Biochemist: The target is a thioredoxin family protein from Edaphocola, possibly just one domain: MSTFISGLISLLLLMAPPDKQHLSRFTEQASKEHKYIAVYFSGSDWCSHCHYFNNHVLQKDSIQQLINTYYVYYNADFPQRKKLPPEDKQLNDAWAEVLNPDGVFPMLVICDEQLQVKSRITRAHAIEAVTDTLKKYSNW

The starting design is an 80-residue minibinder: QREYTEEELELAELVYPKFKRFVELFDEFEENGYDEELDEEIDKVYQEIKDKYIEYFGNTNGWWDFFKYLFYAYENGILQ

Modelled complex:
């Protein structure tokens, strides 16, 4: 069996777009609009704490106002009992690799257009602390 | 789809009673709406299963695939 054929297959895989290509529309939007990025990591069909965080923290009017006005927002959901469309799965996996390698759920991550993490917000944070953090990064 | 090791399958059988409990609690949670005590019990059972995984393997590298296997086994009646 020729190692040349194996090398070609490996080269084609290496030429496939990296994780950052999946994220580019978010980082480009963040750069253009001068906004931080807020990514919410959830498990919609297994994570009860994620339901609580979404319904009682993220969905509060004041929090929604801050996120919708000052952030490029994405909800990276990780279901276990259903399949996502392949492009959504690829995008969510790319976000997790960069921002949530430890698999913490729920977690809201704030990062810049270069994907540098500025803050991680977990269920342990009081809503006032979540609000203060969102205000801190709202004037990019 | 990767093949699961004998150790993963053995651990799946070991934790499966707790996993069934976890699914039943989460389904109750979804049906009846938010209940703080139920939410905390779901988290407790989830962490007990994950902690057993960590005890068994010393890391979380395969945890996500293992957790997905438990759901697959539940949905298809593969384990007791």
């Amino acid at each position: 069996m020729s190692t040349f054929i194996s090398g070609l297959i490996s080269l084609l895989l290496l030429m496939a777009p990296p994780d950052k290509q999946h994220l580019s529309r978010f980082t480009e939007q963040a750069s253009k609009e001068h906004k931080y990025i807020a990514v919410y990591f959830s498990g919609s069909d297994w994570c009860s704490h994620c339901h609580y965080f979404n319904n009682h923290v993220l969905q509060k009017d004041s929090i929604q106002q801050l996120i919708n006005t000052y952030y490029v927002y994405y909800n990276a959901d990780f279901p276990q009992r259903k399949k996502l469309p392949p492009e959504d799965k690829q995008l969510n996996d790319a976000w997790a690799e960069v921002l949530n390698p430890d698999g913490v759920f729920p977690m809201l991550v704030i990062c810049d257009e270069q994907l540098q993490v500025k803050s991680r917000i977990t269920r342990a944070h009081a809503i006032e602390a979540v609000t203060d953090t969102l205000k801190k990064y709202s004037n990019w | 789809q990767r093949e699961y090791t004998e150790e993963e399958l053995e651990l799946a059988e070991l934790v499966y009673p707790k996993f069934k409990r976890f699914v039943e609690l989460f389904d109750e949670f979804e049906e009846n709406g938010y209940d703080e005590e139920l939410d905390e019990e779901i988290d407790k059972v989830y962490q007990e299963i994950k902690d057993k995984y960590i005890e068994y393997f010393g890391n979380t590298n395969g945890w996500w695939d293992f957790f997905k296997y438990l759901f697959y086994a539940y949905e298809n009646g593969i384990l007791q």

How does it sit?

Structural biologist: Nothing here is measured in a lab; the structures and the effects on binding are all computed. Three binder helices meet the target. The binder's F22, F26, Y46, W64, F67 and F71 gather around W46, a tryptophan in a target loop. Its F29, D39, I42 and D43 face the target helix bearing S48, H49 and H51, while D27 and E75 form salt bridges with the target's R81.

Biochemist: With that as the template, how does binding compare after the replacements F29E and F67W?

Structural biologist: It is predicted to be far worse. F29 rests against the target's S48 and H51, and F67 against its W46 and Q80. With a charge at one site and a larger ring at the other, no reliable pose emerges. Either could be responsible.

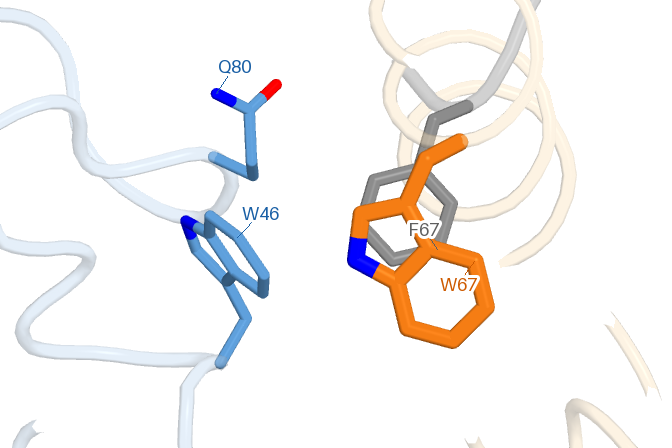
F67W beside the target's W46 and Q80, with the old side chain gray, the new one orange and target residues blue. Throughout, dashed lines are the polar contacts of just the one model drawn; the text counts only contacts that most of the models share.

Biochemist: Does F67Y alone make the binder stick better?

Structural biologist: No, predicted binding is worse, and the pose is uncertain. Tyrosine adds only a hydroxyl, so the space beside the target's W46 may be too tight or too nonpolar for it.

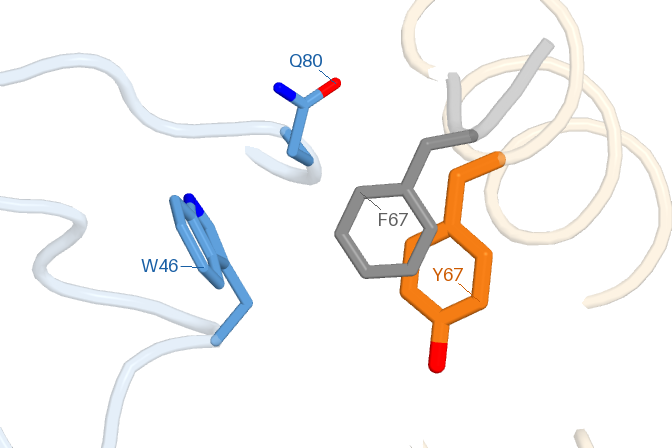
F67Y with the target's W46 and Q80.

Biochemist: Will the target be held less tightly after K50Y and E75H?

Structural biologist: No, more tightly, by prediction, and this becomes the template. K50 only grazes the target's G103, and Y50 makes no lasting contact. On helix 3, E75's salt bridge gives way to a histidine that lies against the target's R81 and hydrogen-bonds to its Q80 backbone. That is the more visible change, but the credit can't be divided.

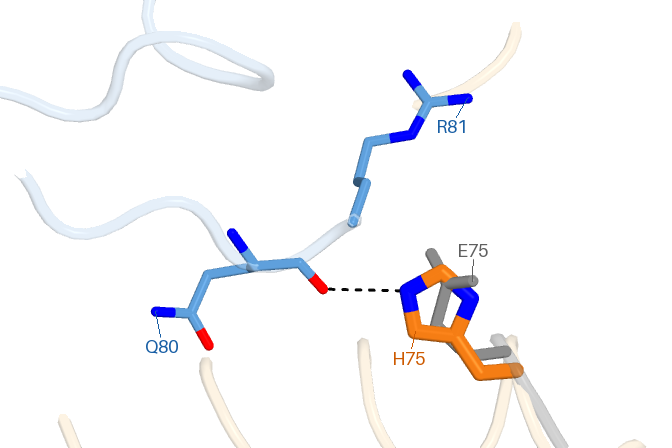
E75H with the target's Q80 and R81, the old binder laid onto the new pose.

Biochemist: Is binding better with F67Y on this template, or not?

Structural biologist: Not better; the prediction is far worse. F67 here touches only the target's W46, and tyrosine again leaves no dependable pose. The hydroxyl seems unwelcome in both backgrounds.

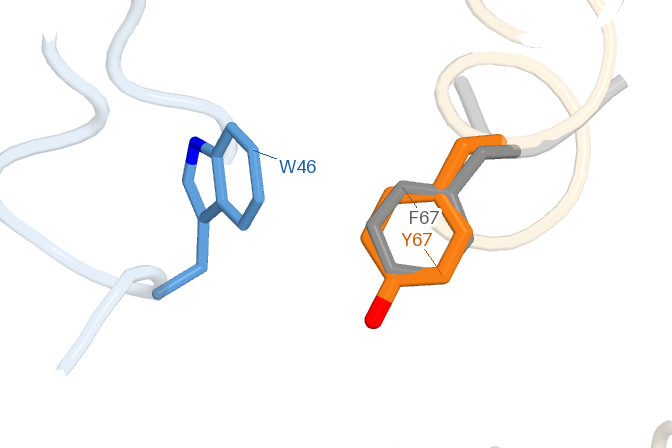
F67Y with the target's W46.

Biochemist: Does F26Y retain, exceed or fall short of the template's binding?

Structural biologist: It is predicted to exceed it, and is carried forward. On helix 1, F26 lies along the target's D45 through S48 and touches H51. Tyrosine keeps much of that packing and adds hydrogen bonds to the target's S44 backbone and H51. Here the hydroxyl has polar partners within reach, which probably explains the gain.

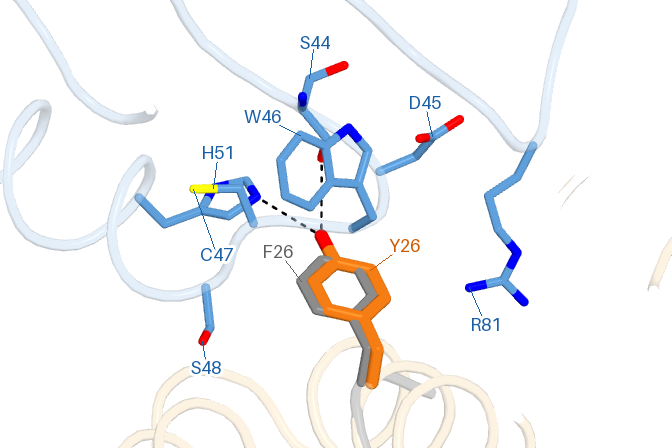
F26Y with the target's S44, D45, W46, C47, S48, H51 and R81.

Biochemist: How does F71T compare with the template?

Structural biologist: Its predicted binding is far weaker, with no trustworthy pose. F71, on helix 3, spans the target's W46, Q80 and R81. Threonine is presumably too short to bridge them.

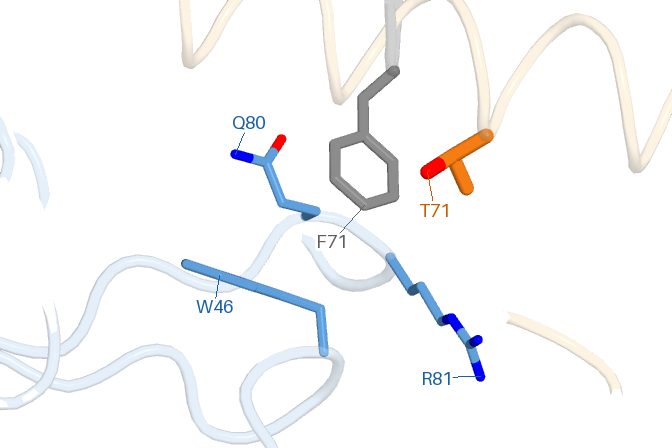
F71T with the target's W46, Q80 and R81.

Biochemist: Do F22W and F29S together improve binding?

Structural biologist: No, they make it far worse in the model, and the binder can't be placed with confidence. Tryptophan may crowd the spot where F22 meets the target's W46, while serine removes the ring covering its S48 and H51. The effects aren't separable.

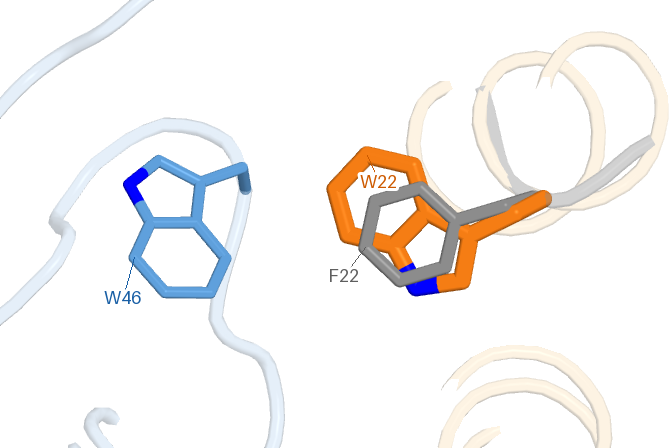
F22W with the target's W46, the variant laid onto the earlier pose.

Biochemist: Is the target bound less tightly after D39Y and F67K?

Structural biologist: Yes, far less tightly, as modelled. D39 hydrogen-bonds to the target's S48 and H49; tyrosine keeps the H49 bond and packs against both, plus Y52. Lysine at 67 bonds to the target's Q80 but leaves W46, and the binder's D43 loses a salt bridge to R123. Uncovering W46 may be costly, though neither replacement is isolated.

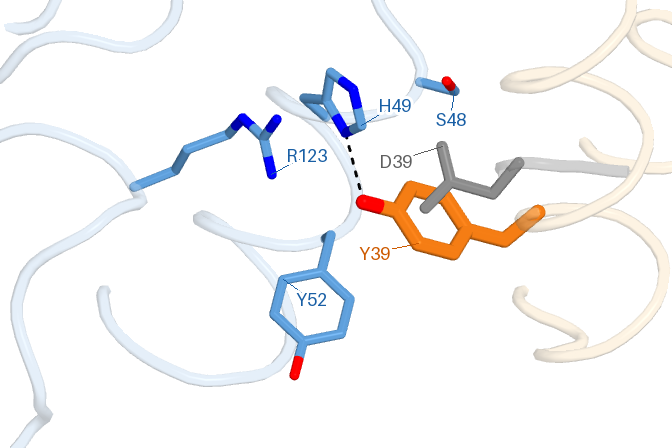
D39Y with the target's S48, H49, Y52 and R123.

Biochemist: Is binding better after F71Q?

Structural biologist: No, it is expected to be far worse, and no convincing pose forms. Glutamine has some length, but lacks the broad nonpolar face that F71 offers the target's W46, Q80 and R81.

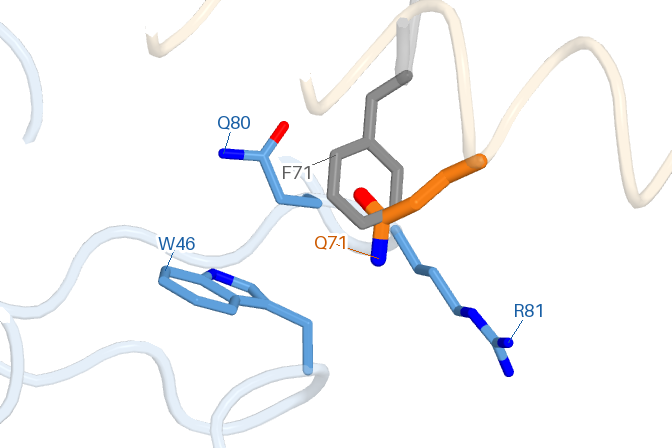
F71Q with the target's W46, Q80 and R81.

Biochemist: Does F22L match, beat or fall short of the template?

Structural biologist: It falls far short in predicted binding. Leucine loses F22's steady contact with the target's W46, and the binder's Y26 loses both its hydrogen bonds. F22 may therefore help position its neighbor one helical turn away.

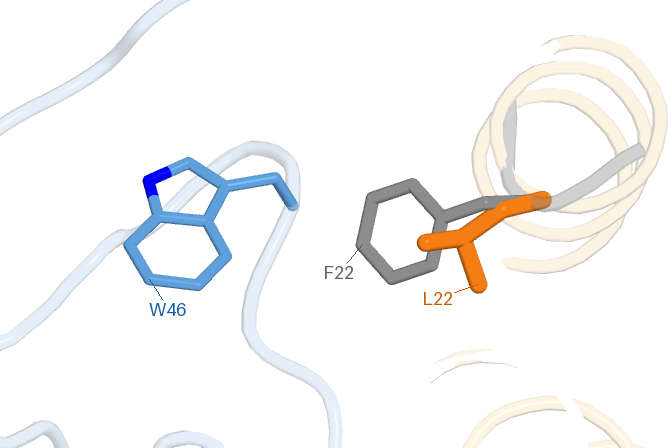
F22L with the target's W46.

Biochemist: How does the binder compare following F71L?

Structural biologist: It is predicted to bind far worse, without a reliable pose. Leucine is hydrophobic too, so covering the target's W46, Q80 and R81 apparently takes the ring's size or flatness as well.

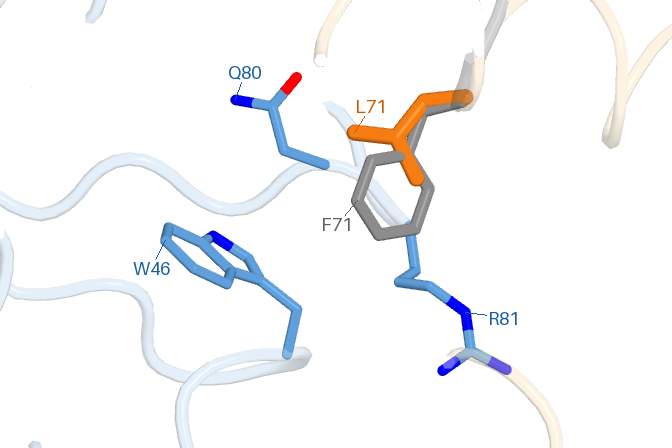
F71L with the target's W46, Q80 and R81, the variant laid onto the earlier pose.

Biochemist: Does W64H help it stick?

Structural biologist: No, computed binding is far worse, and the placement is uncertain. W64, on helix 3, touches the target's W46, Q80, G103 and F105. Histidine is smaller and more polar, and probably fills that space poorly.

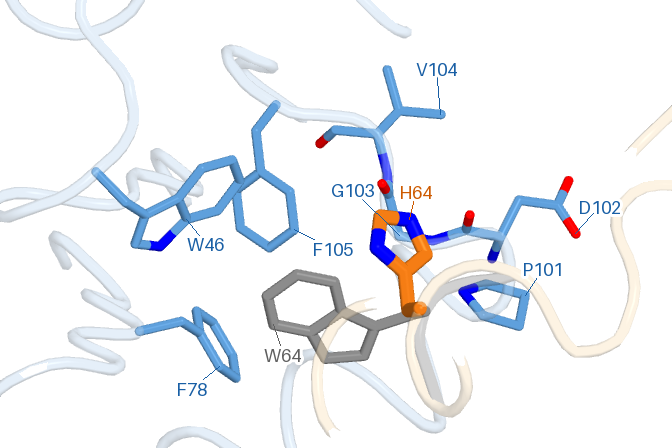
W64H with the target's W46, F78 and P101 through F105, the variant laid onto the earlier pose.

Biochemist: Will F29L with Y46I loosen the hold?

Structural biologist: Yes, the predicted hold is far weaker. Leucine at 29 loses the target's H51 and hardly reaches S48, and the binder's Y26 loses its bond to H51. The binder's Y46 only brushes the target's W46, and isoleucine makes no steady contact. Position 29 loses more visibly, but either could matter.

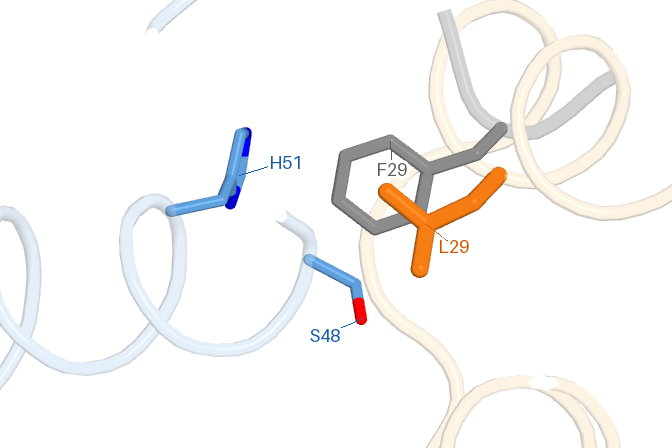
F29L with the target's S48 and H51.

Biochemist: Is binding better after I42T, or not?

Structural biologist: Better, by prediction, so this becomes the template. Both side chains sit on helix 2 against the target's S48. The binder's Y26 gains packing on C47 and H51, its Y34 moves from Y52 to H51, and D43 loses its hydrogen bond to H49. A smaller, more polar residue may let the surfaces settle differently, but its own contacts don't explain the gain.

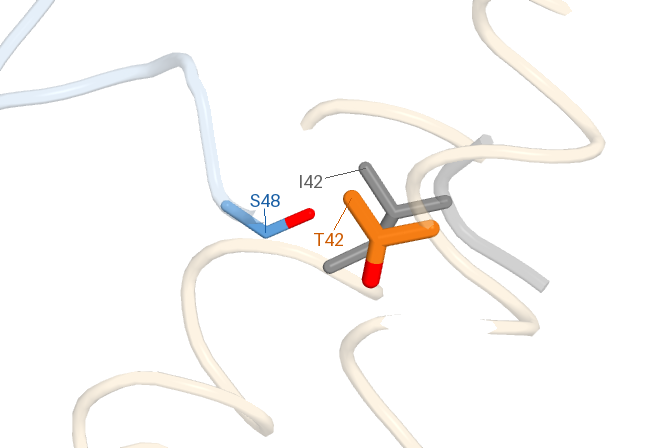
I42T with the target's S48.

Biochemist: Does Y26E with W64Y retain, exceed or fall short of that binding?

Structural biologist: It is predicted to roughly retain it, so the template stays. The pose shifts, though. Glutamate gives up Y26's packing and hydrogen-bonds to the target's S48 and H49. Tyrosine at 64 leaves the target's W46 and Q80, keeps G103 and F105, reaches F78 and A96, and bonds to N100. The new contacts seem to offset the lost ones.

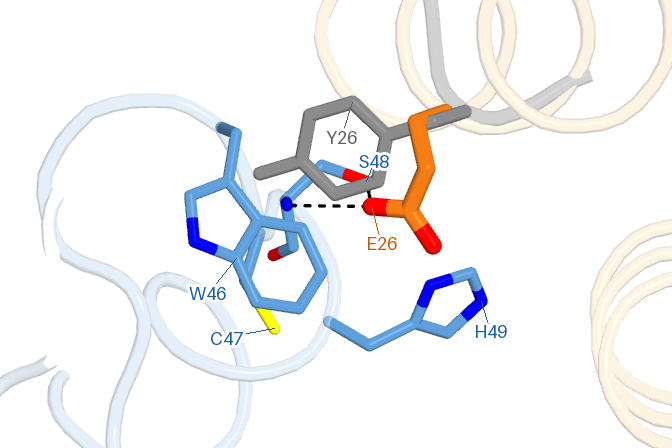
Y26E with the target's W46, C47, S48 and H49, the old binder laid onto the new pose.

Biochemist: How does binding compare after F29W and D39F?

Structural biologist: It is worse in the model. W29 still covers the target's S48 and H51. F39 packs against S48, H49 and Y52 but cannot make aspartate's hydrogen bonds, and the binder's Y26 loses touch with H51. Those losses plausibly matter, though I can't assign them to one replacement.

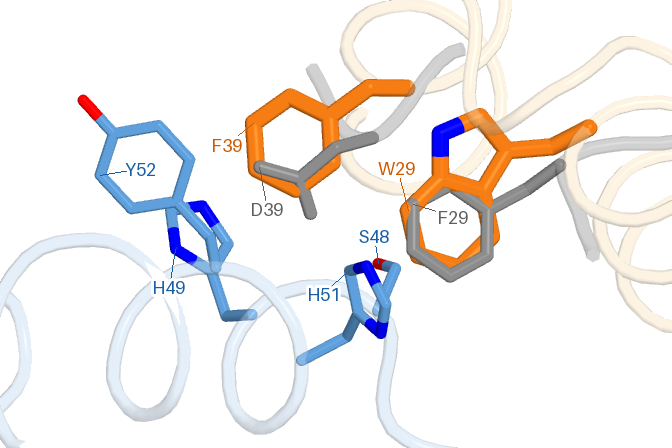
D39F and F29W with the target's S48, H49, H51 and Y52.

Biochemist: Do D39E and F71L make it stick better?

Structural biologist: No, predicted binding is far worse, with no dependable pose. Glutamate keeps the charge but might overreach the target's S48 and H49. However, F71L alone was already very damaging, so this says little about D39E.

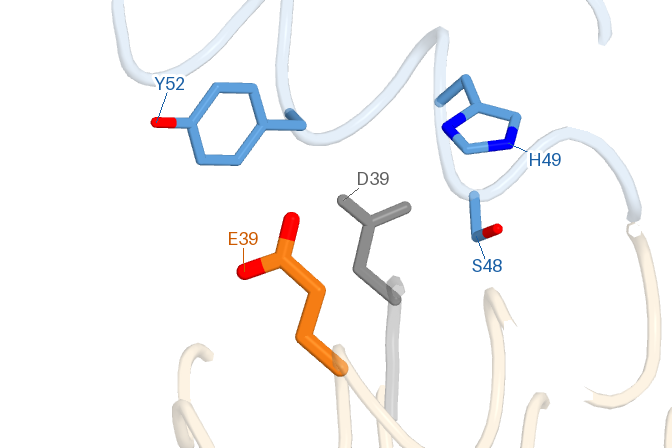
D39E with the target's S48, H49 and Y52.

Biochemist: Is the target held less tightly after E36Q and F71L?

Structural biologist: Yes, far less tightly by prediction, and the pose is again uncertain. E36 lies against the target's Y52 and hydrogen-bonds to H56, which glutamine could in principle also do. Losing F71's ring may account for the whole drop.

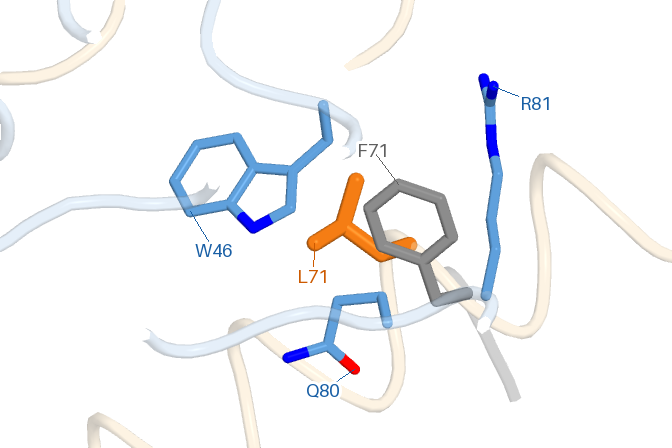
F71L with the target's W46, Q80 and R81.

Biochemist: Is binding better after F29V?

Structural biologist: No, it is computed to be far worse. Valine scarcely reaches the target's S48 and loses H51, as does the binder's Y34. D39 also loses its bond to the target's H49 backbone. A large ring at 29 appears to support this whole patch.

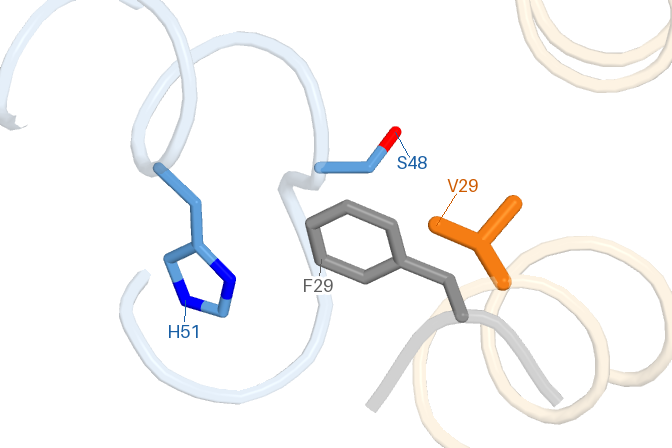
F29V with the target's S48 and H51.

Biochemist: Which design is best overall?

Structural biologist: The one carrying F26Y, I42T, K50Y and E75H, with a confidently modelled interface and predicted binding far better than the start: QREYTEEELELAELVYPKFKRFVELYDEFEENGYDEELDEETDKVYQEIYDKYIEYFGNTNGWWDFFKYLFYAYHNGILQ

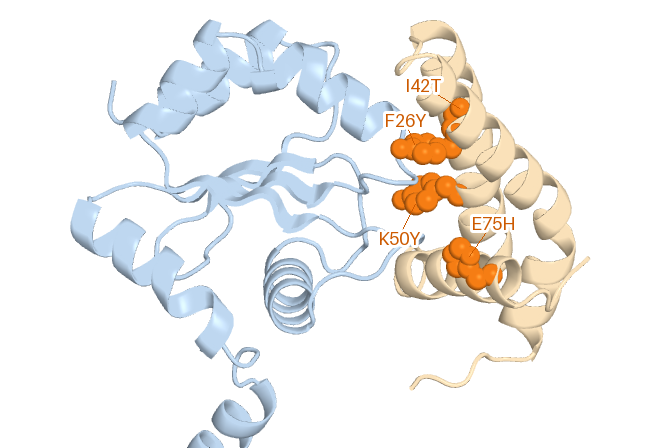
The final complex, with the target pale blue, the binder pale orange and side chains that differ from the start as orange spheres.

Biochemist: So what does this target want from a binder?

Structural biologist: The predictions favor aromatic rings around the target's W46: phenylalanine at binder positions 22, 67 and 71, and tryptophan at 64. Tyrosine at 64 holds up only alongside Y26E, in a shifted pose. Along the target's S44 to H51 stretch, they favor tyrosine at 26 for packing and hydrogen bonds, phenylalanine at 29, and the small, polar threonine at 42. Aspartate at 39 and histidine at 75 supply further hydrogen bonds, though neither is tested in isolation, and H75 arrives together with Y50.

They disfavor smaller side chains at 22, 29 and 71, even hydrophobic ones, as well as histidine at 64 and a hydroxyl on the ring at 67. The modelled interface welcomes an added polar group where the target offers it a partner, and mostly suffers when the rings around W46 are disturbed.